The target is a bacterial universal stress protein. The site runs along one face of a helix and onto the strand beside it, and the binder is a nanobody of 125 residues. All structures and binding effects here are inferred by computation, and none has been observed in an experiment.

Target sequence: MFKHILVPTDGSPLSQEAVTRAVSFAREAGARITFFCAVQPAPKMYYGAGAIFDTHTFATFREKMLGTANDILDAAGKIAEKAGVECGTVALVSEEPYEAIIEAASKNGCDLIFMASHGRRGISGLLLGSETQKVLTHSTIPVLVHRSGYRELPVDKNRD

Starting nanobody: EVQLVESGGGLVQPGGSLRLSCAASGVDLLAGRSGWFRQAPGKGREFVATHRVTASGPRTNYADSVKGRFTISRDNAGNSVYLQMNSLRAEDTAVYYCLFRKNPWYLGPGDLDYWGQGTQVTVSS

Numbering is sequential along each chain, with no antibody scheme applied. At the start, the binder's CDR1 and CDR2 lie along the target helix between R62 and D74, while CDR3 reaches the helix's far end and the strand around T89. Each step mutates the parent, meaning the best design so far.

Step 1 changes L to H at position 30 in CDR1 and P to G at position 104 in CDR3. The variant is predicted to bind far less strongly than the parent and is dropped. Binder L30 rests against target R62, E63 and L66, while P104 only grazes target T89. The variant cannot be placed reliably on the target, so there are no new contacts to read, and neither mutation can be blamed alone.

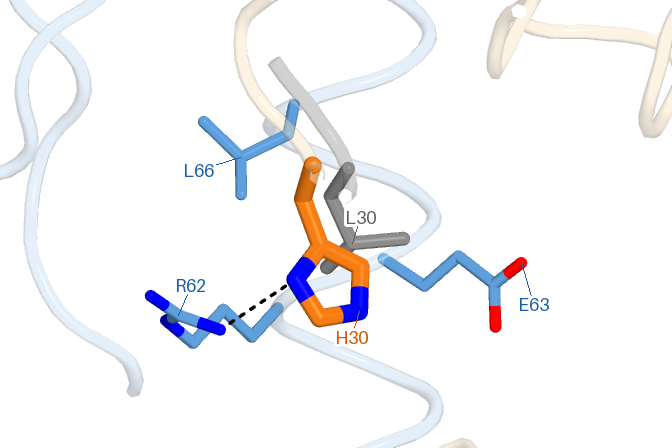
L to H at position 30 near target R62, E63 and L66, with the old side chain gray, the new one orange and target residues blue. Throughout, dashed lines are the polar contacts of just the one model drawn; the text goes by what most predictions agree on, which may be fewer bonds.

Step 2 changes T to Y at position 54 in CDR2. Predicted affinity improves, and this becomes the parent. Threonine hardly reaches target G67 and D71, whereas tyrosine lies against D71 and hydrogen-bonds to D74. The gain probably comes from a ring long enough to cover the helix surface and bring a hydroxyl to a carboxylate.

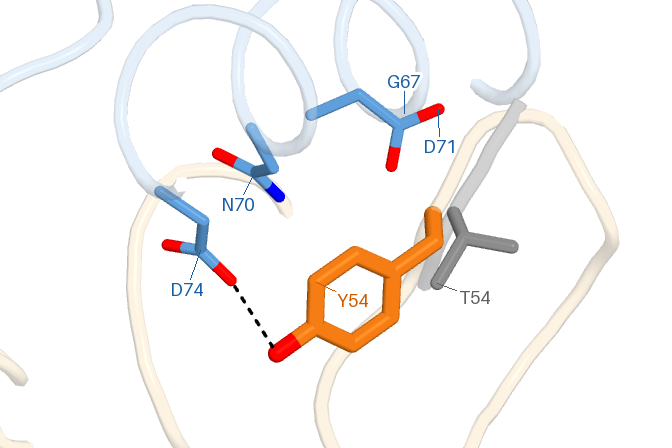
T to Y at position 54, with target G67, N70, D71 and D74.

Step 3 changes R to Y at position 52 in CDR2. This sharply decreases computed affinity, and the parent stays. Arginine lies against target N70 and forms a salt bridge with D74, while the tyrosine variant has no dependable bound structure. A rigid, neutral ring may be a poor substitute for a flexible, positive hydrogen-bond donor in this polar spot.

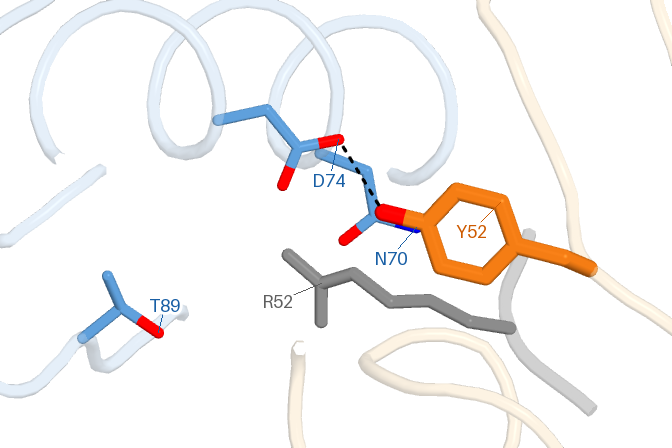
R to Y at position 52, with target N70, D74 and T89.

Step 4 changes L to V at position 30, Y to D at 54, and, in CDR3, K to T at 102 and W to N at 105. Here the prediction is much worse binding with no settled pose, so all four are discarded. In the parent, L30 touches target E63 and L66, and K102 skims T89. Binder W105 hydrogen-bonds to target D74 and covers G77, K78, E81 and T89. Losing that broad ring could be costly, as could swapping Y54 for an acid beside target D71 and D74, but the causes cannot be separated.

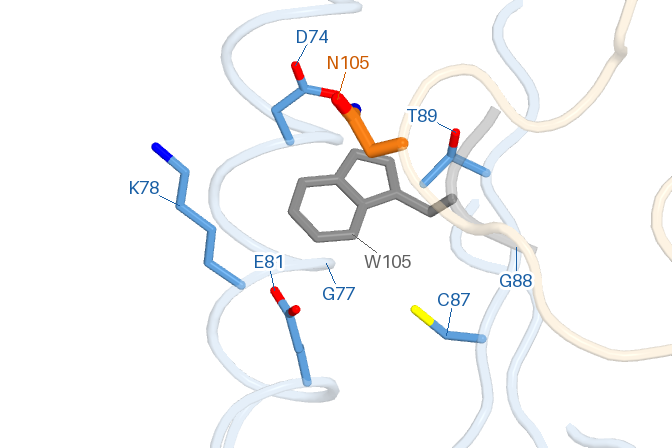
W to N at position 105, with the variant laid onto the parent's pose near target D74, G77, K78, E81 and C87 to T89.

Step 5 changes V to A at position 53 in CDR2. The variant seems, in the model, to bind less strongly and is set aside. Alanine keeps the backbone hydrogen bond to target N70 but loses valine's contact with E63, which suggests that a methyl group is too short here. Elsewhere, binder W105 picks up target C87, and binder Y106 loses a hydrogen bond to E86.

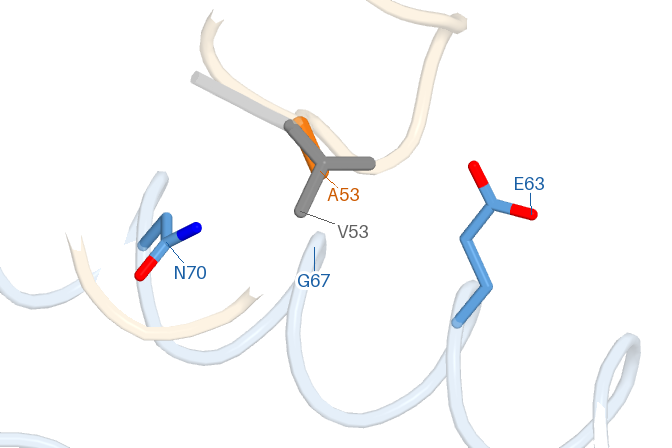
V to A at position 53, with target E63, G67 and N70.

Step 6 changes Y to T at position 54 and K to L at 102. Predicted affinity is greatly reduced, and the parent stands. Position 54 gives up its hold on target D71 and D74, while leucine, like lysine, only brushes T89. Undoing step 2 plausibly contributes, though the leucine may also carry a cost.

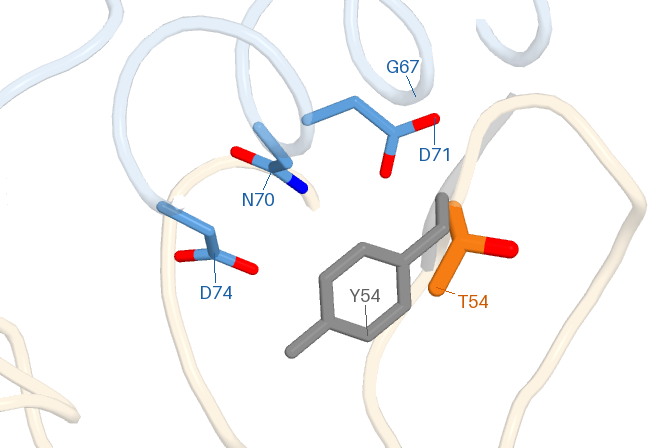
Y to T at position 54, with target G67, N70, D71 and D74.

Step 7 changes Y to R at position 106 in CDR3. Computed affinity hardly moves, so the parent is retained. Tyrosine hydrogen-bonds to target R32 and E86, lies against E86 and C87, and pairs backbones with C87. Arginine instead rests on E81, and binder W105 loses its bond to D74 and its contact with T89. The contacts do not explain why these losses cost so little.

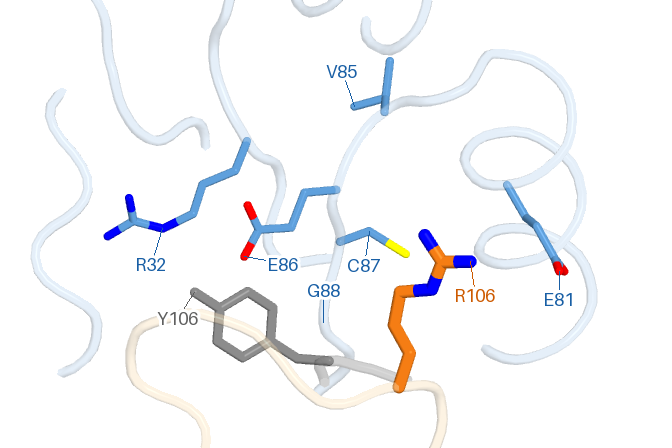
Y to R at position 106, with target R32, E81 and V85 to G88.

Step 8 changes V to H at position 53 and K to E at 102. The variant is expected to bind about the same and is not adopted. Histidine keeps the N70 bond, spreads over target E63, L66 and G67, and hydrogen-bonds to the backbone of E63 and G67. Glutamate only grazes target T89 and K107. Binder A55 and W105 gain contact with G67 and C87 respectively, but Y106 loses its bond to E86, which may offset the gains.

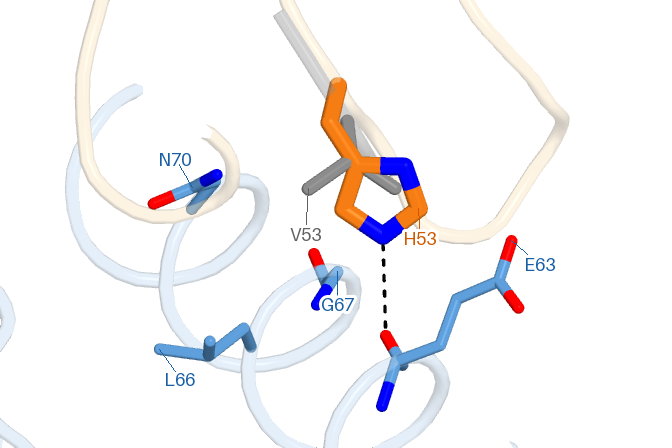
V to H at position 53, with target E63, L66, G67 and N70.

Step 9 combines V to H at position 53, A to S at 55 in CDR2, K to E at 102 and Y to R at 106. The model suggests stronger binding, and all four enter the new parent. Binder H53 sits as in step 8. S55 keeps alanine's backbone bonds to target G67 and D71, settles against G67 and adds a side-chain bond to D71. E102 now forms a salt bridge with target K107, while R106 only skims E86 and C87. Serine is the one mutation not tried earlier, but the gain may depend on the combination.

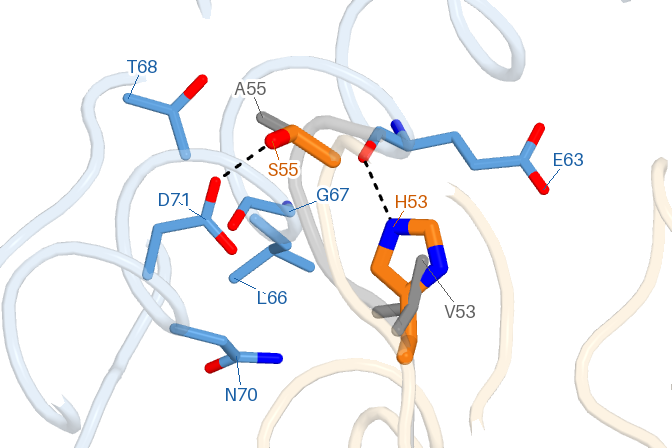
V to H at position 53 and A to S at 55, with target E63, L66, G67, T68, N70 and D71.

Step 10 changes E to G at position 102. Predicted affinity is essentially unchanged, and E102 stays. The salt bridge to target K107 disappears, leaving faint contact with T89 and V90. That charge pair apparently adds little, perhaps because water competes for both partners.

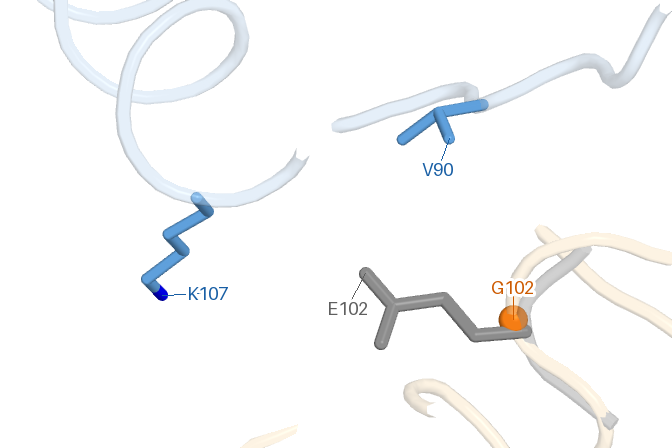
E to G at position 102, with target V90 and K107.

Step 11 changes L to G at position 30 and L to G at 107 in CDR3. The pair increases computed affinity and is carried forward. Binder G30 loses contact with target E63 and L66 but keeps the backbone bond to N70, and binder position 107 has no lasting contact before or after. Binder R52 gains a hydrogen bond to N70, and framework N76 comes against target E63. The glycines may let the loops settle more closely, though neither is tested alone.

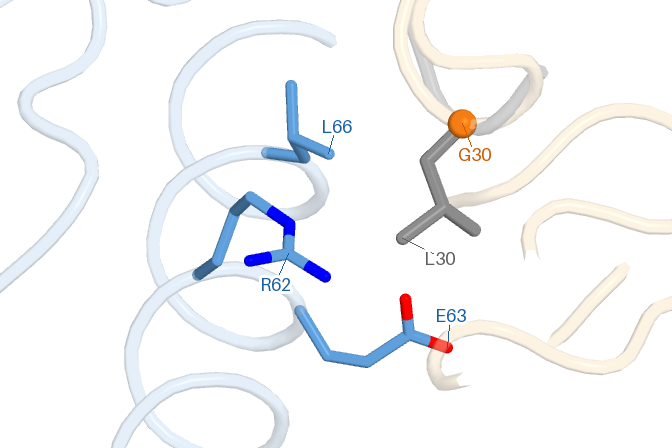
L to G at position 30, with target R62, E63 and L66.

Step 12 changes H to A at position 53 and Y to T at 54. This variant is predicted to bind much worse and is rejected. Alanine retains only the backbone bond to target N70, and threonine loses tyrosine's contact with N70 and its bond to D74. Binder R52 also loses its N70 bond, and W105 leaves target G88. As in steps 5 and 6, short side chains here appear to leave the helix poorly covered.

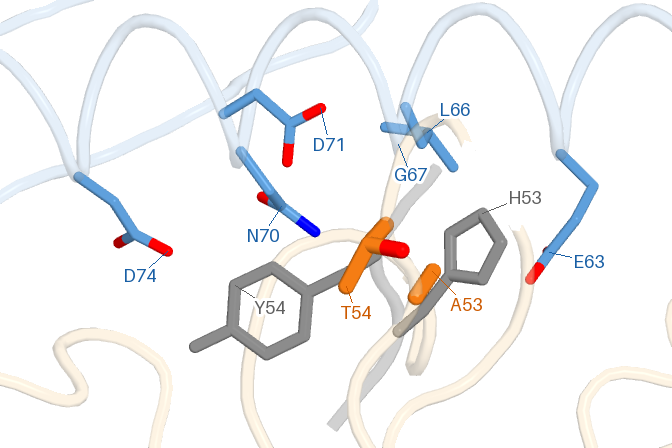
H to A at position 53 and Y to T at 54, with target E63, L66, G67, N70, D71 and D74.

Step 13 changes P to S at position 104 and P to G at 109, both in CDR3. The modelled variant binds more strongly and becomes the parent. Proline has no backbone NH to donate, and S104 makes a backbone-to-backbone hydrogen bond with target T89 where P104 scarcely touches it. G109 gives up proline's contacts with target R32 and C87. Binder N103 gains bonds to target T34 and N108. Binder R52 trades its salt bridge with D74 and its packing against N70 for a bond to T89, and Y54 loses its D74 bond. Together the mutations seem to seat CDR3 better along the strand.

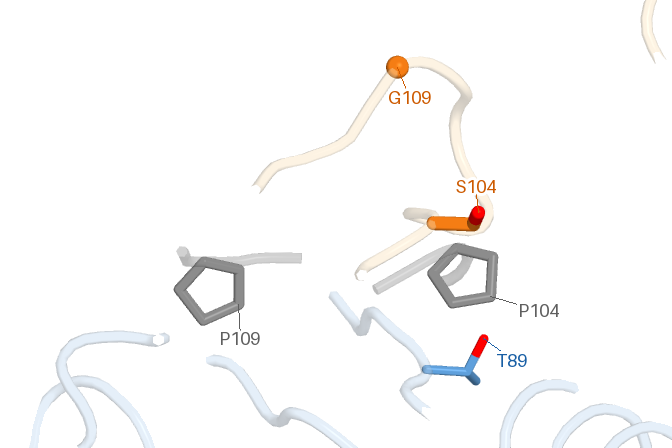
P to G at position 109 and P to S at 104, with the old binder laid onto the new pose near target T89.

Step 14 changes S to A at position 104. Predicted affinity stays about level, and serine is kept. Alanine makes the same backbone bond to target T89, so the hydroxyl looks dispensable.

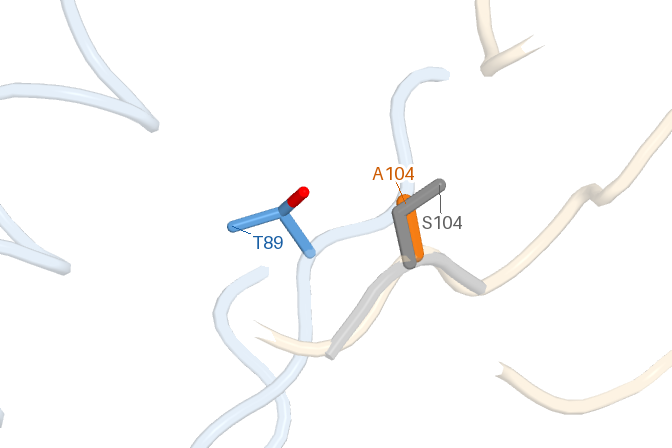
S to A at position 104, with target T89.

Step 15 changes N to E at position 103 in CDR3. This steeply lowers computed affinity, and the parent remains. Glutamate still lies on target G88 and V90 but loses asparagine's hydrogen bonds to T34, N108 and the T89 backbone. Binder R52 loses its T89 bond and R106 its links to target D74 and G77, although Y54 regains contact with D71. A longer, charged side chain that cannot donate hydrogen bonds probably disrupts this network.

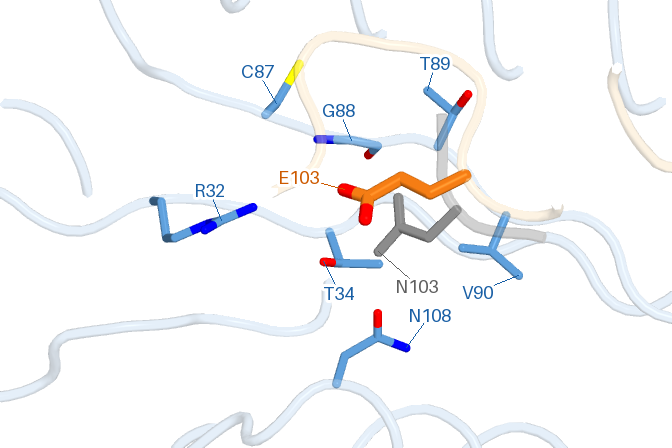
N to E at position 103, with target R32, T34, C87 to V90 and N108.

Step 16 changes R to Y at position 59 in CDR2. Binding is expected to be about the same, and arginine is retained. Its salt bridge with target D74 goes, and tyrosine finds no stable contact. The bridge may be redundant, since binder R106 also pairs with D74 in the parent.

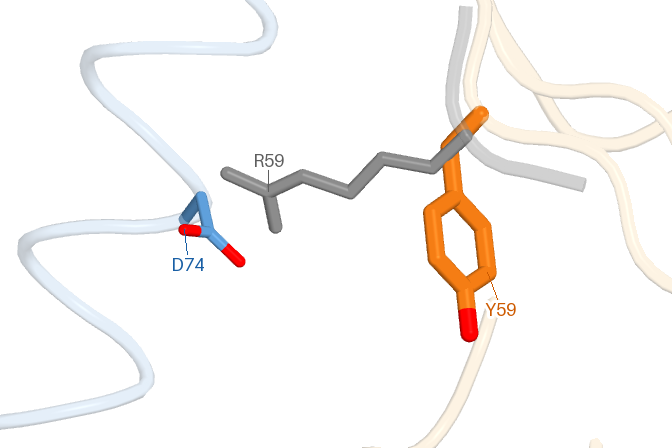
R to Y at position 59, with target D74.

The best design is the one from step 13, predicted with a confident interface to bind far better than the start. It carries G30, H53, Y54, S55, E102, S104, R106, G107 and G109.

Final nanobody: EVQLVESGGGLVQPGGSLRLSCAASGVDLGAGRSGWFRQAPGKGREFVATHRHYSSGPRTNYADSVKGRFTISRDNAGNSVYLQMNSLRAEDTAVYYCLFRENSWRGGGGDLDYWGQGTQVTVSS

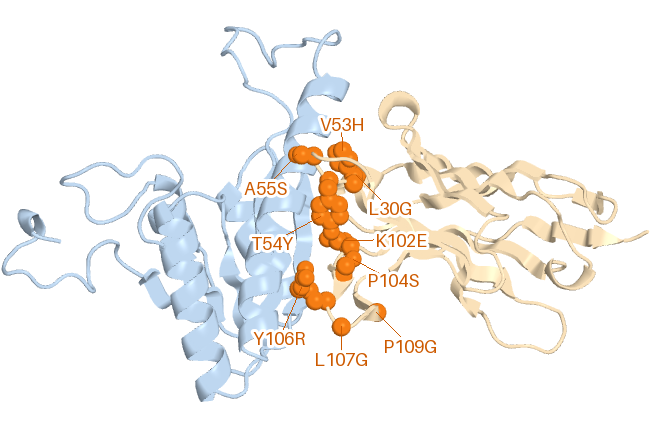
The final complex, with the target pale blue, the binder pale orange and side chains that differ from the start as orange spheres.

Along the target helix, the predictions favor a flexible, positive donor at binder position 52, a side chain that reaches E63 at 53, and tyrosine at 54 over N70 and D74. Serine at 55 suits target D71, and glycine at 30 is enough to keep the backbone bond to N70.

Along the strand, they favor asparagine at binder position 103 and a small residue at 104 whose backbone can pair with target T89. In the final model, binder W105 covers target H4, R32 and E86 to G88, and R106 bridges D74 and E81, though neither is shown to be essential on its own. The salt bridges from binder positions 59 and 102 each look optional. The predictions argue against tyrosine at 52, shortening 53 or 54, and glutamate at 103.